User: The target is the ribosome assembly RNA-binding protein YhbY from Fluviispira: MARDIKQHKFSEILSSEQKAKLKGKAHHLKSTVQVGSQGFSETVVKEILLALEKHELIKVQLPGNSDAEAKNSQKDEIAQLLPKHTHVIGRIGRSLILYFEKEPSEAKITLKSL

The starting antibody Fv, with heavy (HC) and light (LC) chains each numbered sequentially, is: VH: EVQLVESGGGLVQPGGSLRLSCAASEFTLTLVILSWVRQAPGKGLEWVSVIIVEGYTNYADSVKGRFTISRDNSKNTLYLQMNSLRAEDTGVYYCARLINWHILYWGQGTLVTVSS VL: DIQMTQSPSSLSASVGDRVTITCQASQDISYDLNWYQQKPGKAPKLLIFDASNLHTGVPSRFSASGSGTDFTFTISSLQPEDIATYYCHQVYGFRATFGQGTRLEIK

Here is the predicted structure of the unmutated complex.
């Protein structure tokens, strides 16, 4: 039974259109967090978490010359530490695009406003 | 085998302070999400605090401003500093490790009694 | 904090019975709900994560469903070793709340 059409519902999977719109918004961002050759340190993870909380949509610049398998491993490593409802939108060059979906009353960027 | 062992519980008067410790074995605390969960005698579980990384923490409203979660990676130990203790803080305090935002590993608990 | 209302507070049933426990959240928490079992004198253990997924090694008689605000936990055929207190547990953002628990006893 459909229960609460007025309640906020977090997305499990973003549509291709939603991802494209978020990627477009992210295109003009400078890299928010840079990940050095040493990978994800506590300091880098803290920076990512703070940036997601503050900006909701961020770029995370991965180390250069990583092959696809290394980049997927890096994505998997960080995903376990991110808050639930953080979406991996895609990439722009070496940058991974992350979107933290907040409840609409707290959100600066909502999926409705795209 | 992953083990979490709490210590530092005891009897304390209202307004007093205690520091709980949780020693970890079989894993390091670096980039590990850790939490404190408490249980008053005969009552249910109550989440207290979480640490994702040093400097990125959160607290239940009932303890915010009075309790501080921290960890010392060199000692492989999680801490809970409890100040301005109240009778309602009485309970068994569990140290917990979260994986994918659910608790897979619990310690044995340490008893804190806040009483005159 | 998000309030989790768990029902019933206690339940008595016979071996072989179907047992149902519910949790209701004070706001939409999507699928961000886990179920734990706690036996007397022991720390809790995880049974079900993300509303419906059985944790490794958990017997198939345990199941759960729900999303949004209403969640259900079921034991399809109660066994003697299932005597315990059961808790729902929500995680939203970096905060968490447990339901008050359901004490399950065998008649």
């Amino acid at each position: 039974m459909a229960r609460d059409i007025k309640q906020h519902k977090f997305s499990e999977i973003l549509s291709s259109e939603q991802k494209a719109k978020l990627k477009g918004k992210a295109h003009h961002l400078k890299s928010t967090v840079q990940v050095g050759s040493q990978g994800f340190s506590e300091t880098v993870v803290k920076e990512i978490l703070l940036a997601l909380e503050k900006h909701e949509l961020i770029k995370v610049q991965l180390p250069g010359n990583s092959d696809a398998e290394a980049k997927n491993s890096q994505k998997d490593e960080i995903a376990q530490l991110l808050p639930k409802h953080t979406h991996v939108i895609g990439r722009i060059g070496r940058s991974l695009i992350l979107y933290f979906e907040k409840e609409p009353s707290e959100a600066k960027i909502t999926l409705k406003s795209l | 085998e992953v083990q979490l062992v709490e210590s530092g519980g005891g009897l304390v008067q209202p307004g007093g302070s205690l520091r709980l410790s949780c020693a970890a074995s079989e894993f390091t605390l670096t980039l590990v999400i850790l939490s404190w969960v408490r249980q008053a005698p005969g009552k249910g579980l109550e989440w207290v605090s979480v640490i994702i990384v040093e400097g990125y923490t959160n607290y239940a409203d009932s303890v915010k401003g009075r309790f501080t979660i921290s960890r010392d990676n060199s000692k492989n130990t999680l801490y809970l500093q409890m100040n301005s203790l109240r009778a309602e803080d009485t309970g068994v305090y569990y140290c917990a490790r979260l994986i994918n935002w659910h608790i897979l590993y619990w310690g044995q608990g340490t008893l804190v009694t806040v009483s005159s | 904090d998000i309030q989790m209302t768990q029902s019933p507070s206690s339940l008595s049933a016979s071996v072989g019975d179907r047992v149902t426990i519910t949790c209701q959240a004070s706001q939409d928490i999507s699928y961000d709900l886990n179920w734990y079992q706690q036996k007397p004198g022991k720390a809790p253990k995880l049974l079900i994560f993300d509303a419906s997924n059985l944790h490794t090694g958990v017997p198939s008689r345990f199941s759960a469903s729900g999303s949004g605000t209403d969640f259900t936990f079921t034991i399809s055929s109660l066994q003697p070793e299932d005597i315990a207190t059961y808790y729902c547990h929500q995680v939203y953002g970096f905060r968490a709340t447990f339901g008050q628990g359901t004490r399950l006893e065998i008649k």

Advisor: All structures and binding outcomes here are computational estimates, and none has been measured.

User: The first step is HC L31F + LC D32S. In CDR-H1, Leu31 rests against target Phe40, Glu42, Val45 and Leu81. In CDR-L1, Asp32 forms a salt bridge with target Lys84 and a hydrogen bond with His85. What happens?

Advisor: Predicted binding is improved, and both swaps enter the parent sequence, the running best. HC Phe31 trades target Phe40 for Ser41, Glu77 and Ile78, while LC Ser32 only grazes Lys84 and His85. The HC Asn100 backbone now bonds to target Lys84, and LC Phe94 reaches target Leu49. The ring's broader packing may outweigh the lost salt bridge, though neither swap is isolated.

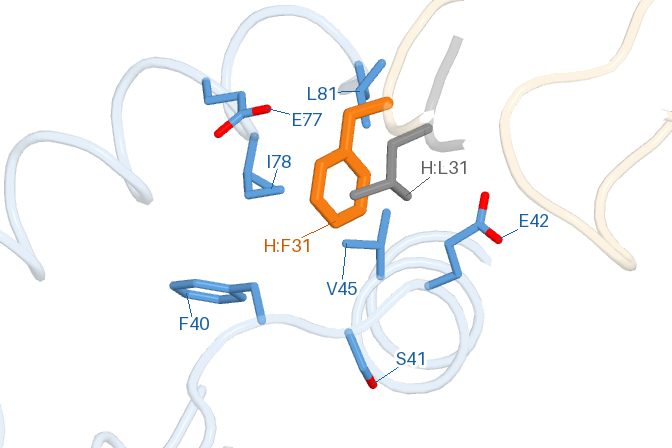
HC L31F beside target Glu42, Val45, Ile78 and Leu81, with the old side chain gray, the new one orange and target residues blue. Each close-up shows one of several predicted models, with close polar atoms joined by dashes; the description keeps to bonds found in a majority of the models.

User: What about HC I33V + LC F94Y? Ile33 in CDR-H1 touches target Leu81, and Phe94 in CDR-L3 touches target Leu49 and Pro83.

Advisor: Predicted affinity falls sharply, and the antibody cannot be placed reliably. Trimming HC Ile33 or adding a hydroxyl to LC Phe94 could each spoil a nonpolar contact.

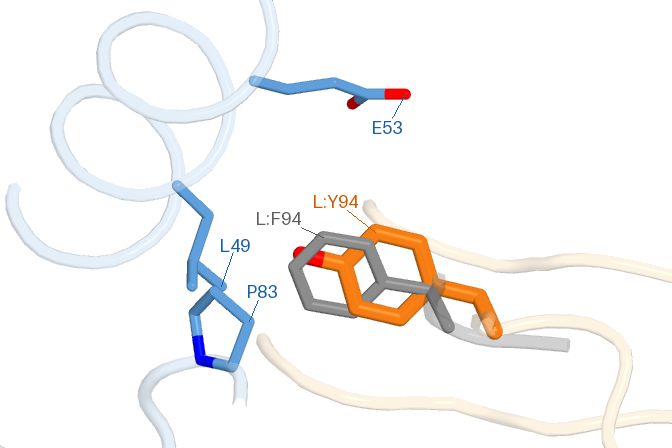
LC F94Y overlaid on the parent pose, near target Leu49, Glu53 and Pro83.

User: And LC F94L alone, at that contact with target Leu49 and Pro83?

Advisor: Predicted binding is much weaker, with no dependable pose. Leucine is also nonpolar, so hydrophobicity alone seems insufficient here.

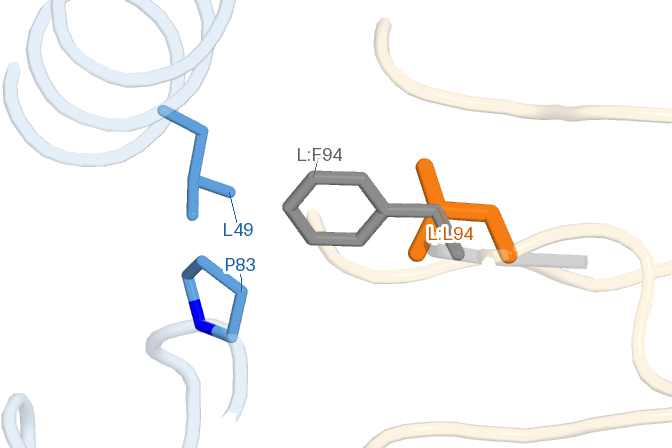
LC F94L overlaid on the parent pose, near target Leu49 and Pro83.

User: Next is HC N100D + LC S32D. Asn100 in CDR-H3 bonds through its backbone to target Lys84, and LC Ser32 brushes target Lys84 and His85.

Advisor: Predicted binding is greatly reduced, and the complex is uncertain. Acids near a lysine might look attractive, and LC Asp32 is the starting residue, so the contacts do not explain this.

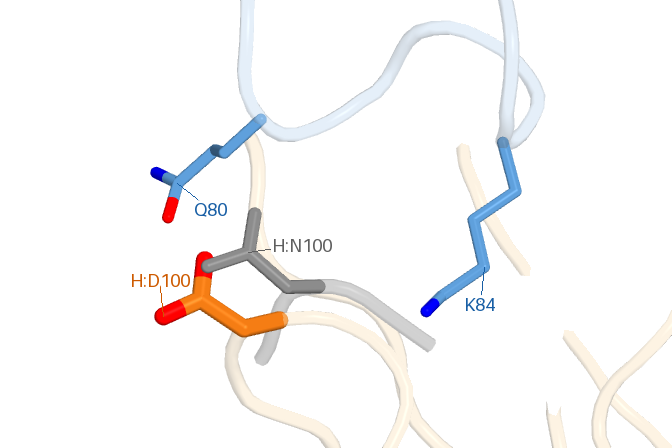
HC N100D with target Gln80 and Lys84.

User: What does LC F94V do, replacing the ring against target Leu49 and Pro83?

Advisor: It makes predicted binding far weaker, leaving no convincing arrangement. Valine probably cannot cover the surface that the ring spans.

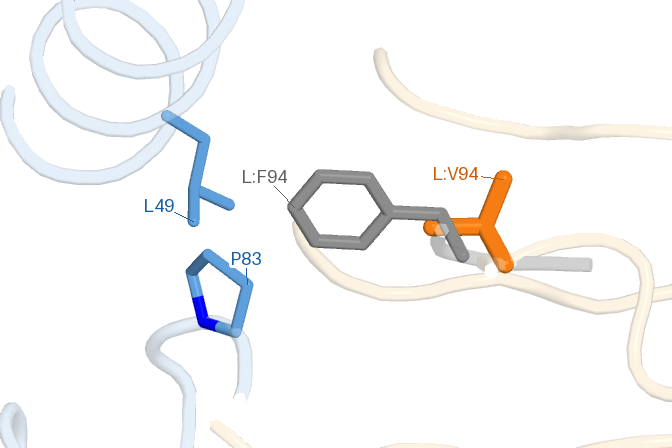
LC F94V on the parent pose, beside target Leu49 and Pro83.

User: Consider HC Y56R + LC D50V. Tyr56 in CDR-H2 lies on target Leu49 and Leu50 and hydrogen-bonds to Glu53. Asp50 in CDR-L2 forms a salt bridge with target Lys84.

Advisor: Predicted affinity falls steeply, and no new contacts can be trusted. One swap puts a charge against two leucines and the other removes a charge pair, so either could be responsible.

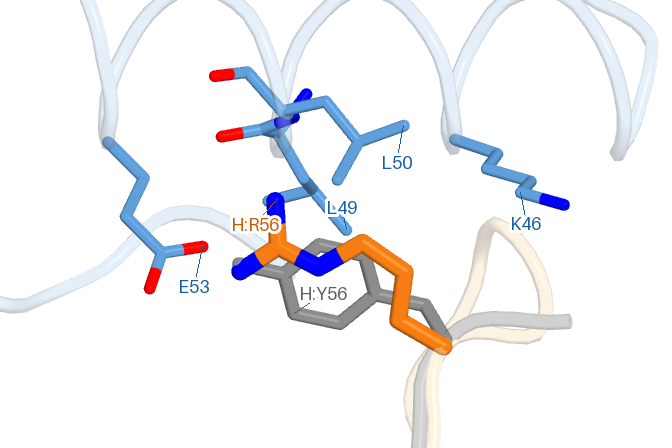
HC Y56R on the parent pose, with target Lys46, Leu49, Leu50 and Glu53.

User: How about HC F31V + HC V53Y? Phe31 contacts target Ser41, Glu42, Val45, Glu77, Ile78 and Leu81. Val53 in CDR-H2 meets target Glu42, Val45 and Lys46.

Advisor: The pair greatly reduces predicted binding and gives no settled pose. Valine may leave a gap at HC 31, or tyrosine may crowd the target helix at HC 53. These effects cannot be separated.

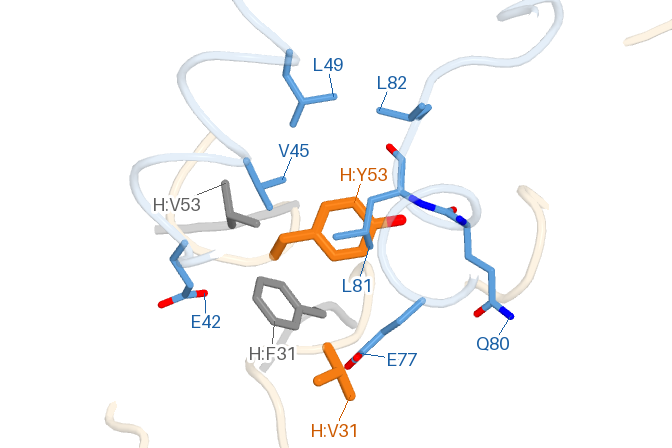
HC F31V + HC V53Y on the parent pose, near target Glu42, Val45, Leu49 and Leu81.

User: What if the swap is HC F31Y, where the ring sits among target Val45, Ile78 and Leu81?

Advisor: Predicted binding is much weaker, and the placement is unreliable. The only addition is a hydroxyl, which may be costly to bury among these nonpolar side chains.

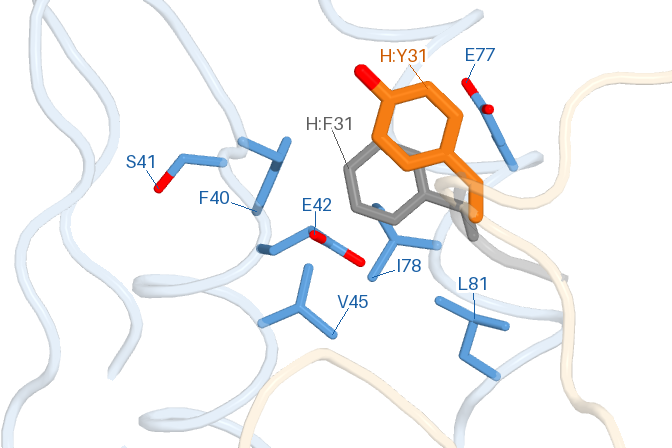
HC F31Y on the parent pose, among target Phe40, Val45, Ile78 and Leu81.

User: In CDR-L3, Tyr92 leans on target Glu103 and hydrogen-bonds to its backbone. How does LC Y92D fare?

Advisor: There is a large fall in predicted affinity, with no credible pose. Aspartate lacks the ring's reach and may be repelled by the target glutamate.

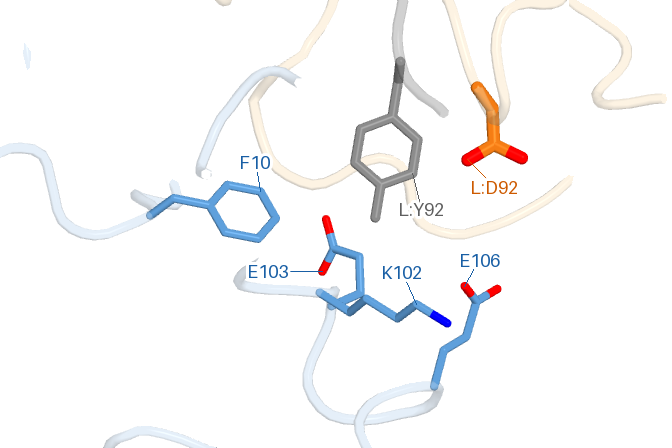
LC Y92D with target Phe10, Lys102, Glu103 and Glu106.

User: The next step is HC I52M. Ile52 in CDR-H2 touches target Leu49 and Leu81.

Advisor: Predicted binding is sharply reduced, and the docking is uncertain. Long, flexible methionine may fit these leucines less well than a compact, branched side chain.

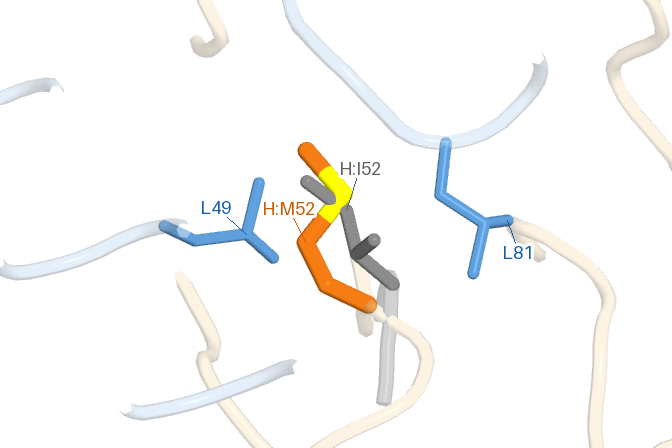
HC I52M overlaid on the parent pose, with target Leu49 and Leu81.

User: And HC V53I next door, where valine meets target Glu42, Val45 and Lys46?

Advisor: Predicted affinity falls a long way, without a well-defined complex. Isoleucine adds just one carbon, which suggests little spare room against this helix.

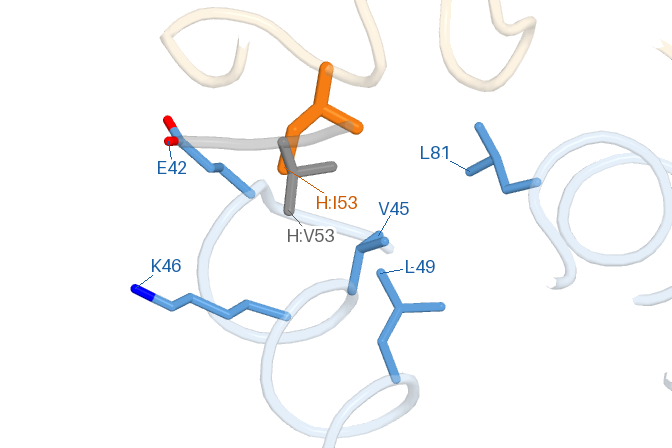
HC V53I beside target Glu42, Val45 and Lys46.

User: What about HC F31W + HC I33L? Phe31 spans the target helices carrying Val45 and Ile78, and both old residues touch target Leu81.

Advisor: Predicted binding is essentially unchanged, so the parent sequence stays. HC Trp31 and Leu33 keep the same partners, and the HC Glu54 backbone gains a hydrogen bond to target Glu42. A larger ring fits at HC 31, at least alongside Leu33, which suggests that tyrosine's problem is its hydroxyl.

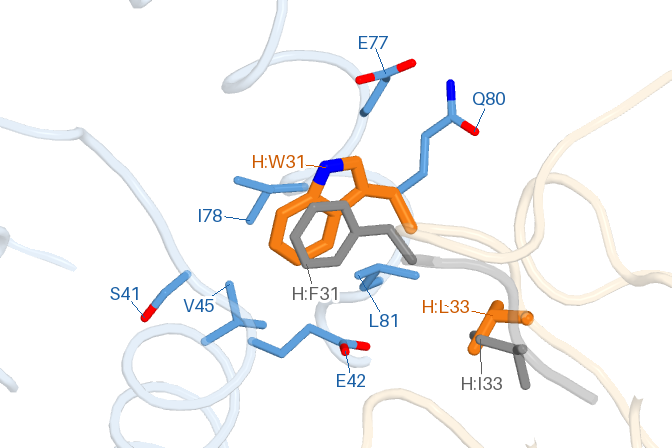
HC F31W + HC I33L with target Glu42, Val45, Ile78 and Leu81.

User: Now take LC Y31A + LC F94L. Tyr31 in CDR-L1 rests on target Lys9, and Phe94 on target Leu49 and Pro83.

Advisor: Predicted binding is far weaker, with no trustworthy pose. LC F94L does that by itself, so this says little about LC Tyr31.

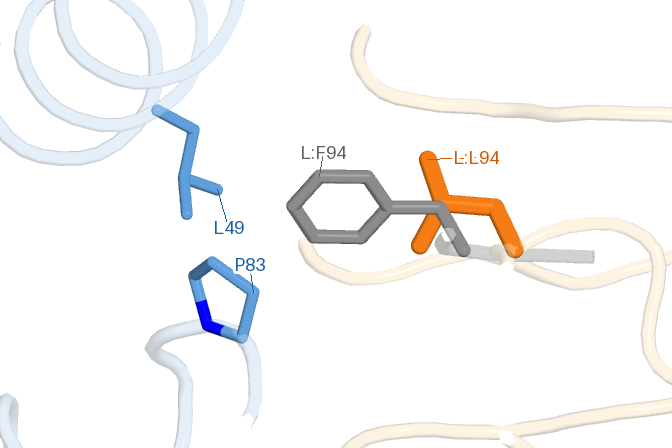
LC F94L placed on the parent pose, with target Leu49 and Pro83.

User: What follows from HC F31G, at the contact with target Val45, Ile78 and Leu81?

Advisor: Predicted affinity falls heavily, and the interface is unresolved. Glycine removes the side chain, probably emptying the space between the helices and loosening the antibody loop.

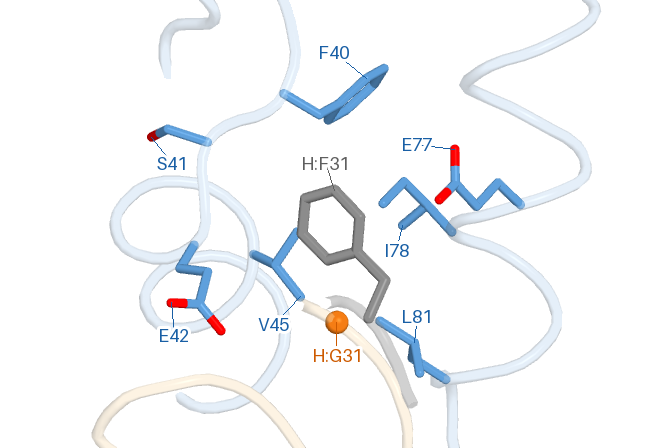
HC F31G on the parent pose, near target Val45, Ile78 and Leu81.

User: How about HC Y56F? Tyr56 covers target Leu49 and Leu50 and hydrogen-bonds to Glu53.

Advisor: Predicted binding is stronger, and the swap joins the parent sequence. HC Phe56 keeps both leucine contacts and loses the hydrogen bond. The ring seems to be what matters, and the hydroxyl's bond may not repay the cost of shedding water.

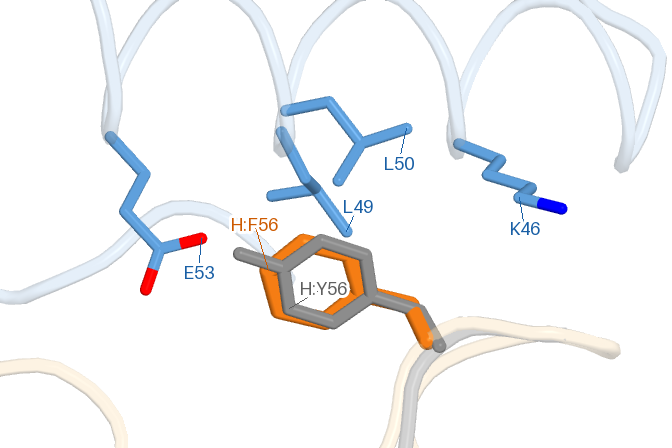
HC Y56F with target Lys46, Leu49, Leu50 and Glu53.

User: LC Phe94 now touches target Glu53 as well as Leu49 and Pro83. What does LC F94I do?

Advisor: Predicted binding is greatly reduced, with no reliable placement. Like leucine and valine, isoleucine apparently cannot stand in for the flat aromatic face.

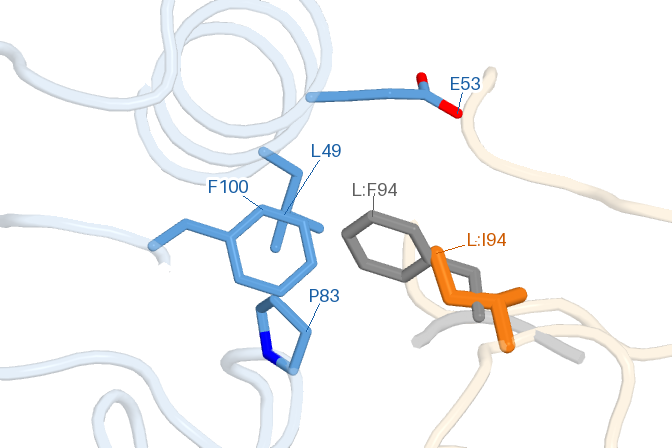
LC F94I on the parent pose, near target Leu49, Glu53, Pro83 and Phe100.

User: Asn58 in CDR-H2 has no consistent contact with the target. What happens with HC N58H?

Advisor: Predicted affinity rises, and this becomes the parent sequence. HC His58 hydrogen-bonds to target Glu53, plausibly because it reaches farther than asparagine. Elsewhere, LC Gln27 gains hydrogen bonds to target Ser105, LC Tyr92 meets target Lys102, and HC Val53 loses touch with target Glu42, so a small shift across the interface may contribute.

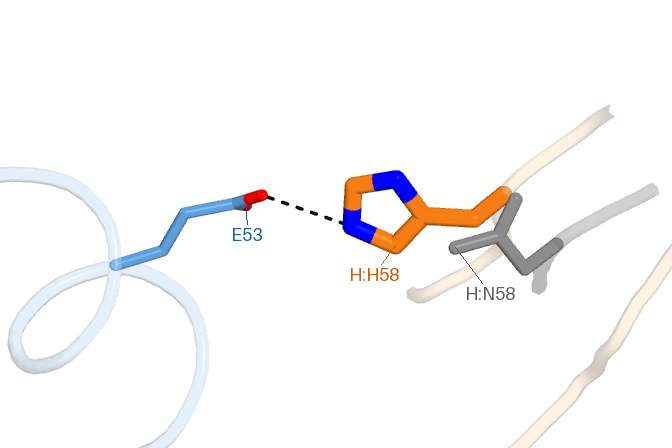
HC N58H with target Glu53.

User: And HC I52V, where isoleucine contacts target Leu49 and Leu81?

Advisor: Predicted binding is about the same, and the parent sequence keeps isoleucine. HC Val52 touches both leucines, while LC Tyr31 picks up target Glu12. Given the methionine result, branching near the backbone may be what suits this position.

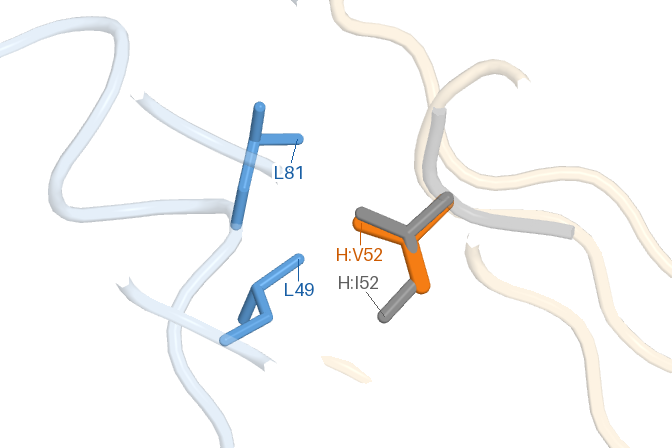
HC I52V with target Leu49 and Leu81.

User: Which design is best overall?

Advisor: It carries HC L31F + HC Y56F + HC N58H + LC D32S, with a confidently modelled interface and much stronger predicted binding than the start. Its sequence is: VH: EVQLVESGGGLVQPGGSLRLSCAASEFTLTFVILSWVRQAPGKGLEWVSVIIVEGFTHYADSVKGRFTISRDNSKNTLYLQMNSLRAEDTGVYYCARLINWHILYWGQGTLVTVSS VL: DIQMTQSPSSLSASVGDRVTITCQASQDISYSLNWYQQKPGKAPKLLIFDASNLHTGVPSRFSASGSGTDFTFTISSLQPEDIATYYCHQVYGFRATFGQGTRLEIK

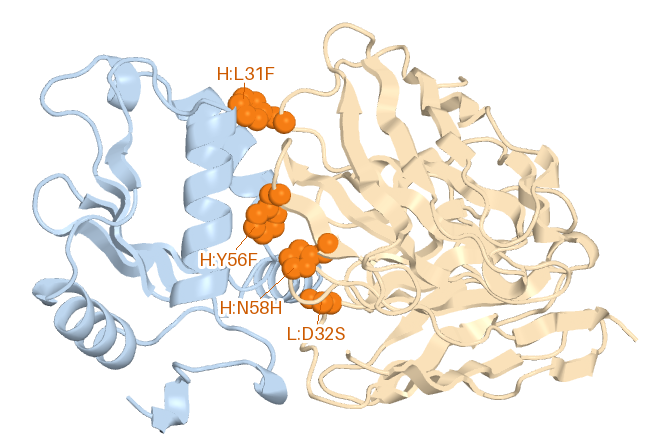
The whole final complex, with the target pale blue, the binder pale orange and side chains that differ from the start as orange spheres.

User: What does this target want from a binder?

Advisor: The predictions favor nonpolar rings on the target patch formed by Val45, Leu49, Leu50, Ile78, Leu81 and Pro83. That means phenylalanine at HC 31, HC 56 and LC 94, with tryptophan tolerated at HC 31 alongside HC Leu33. Compact branched residues complete the packing: isoleucine or valine at HC 52, and valine at HC 53.

Polar partners surround this patch in the best model. HC His58 bonds to target Glu53, HC Arg71 pairs with target Glu42, and LC Asp50 pairs with target Lys84. LC Ser32 bonds to target His85, while HC Trp101 and LC Tyr92 bond to the target backbone at Leu82 and Glu101, respectively. Of these positions, only HC 58 and LC 92 are tested by single swaps.

The predictions disfavor aliphatic replacements at LC 94, tyrosine or glycine at HC 31, methionine at HC 52, isoleucine at HC 53 and aspartate at LC 92. They favor a close match in shape, since even one added hydroxyl or carbon can sharply reduce predicted binding.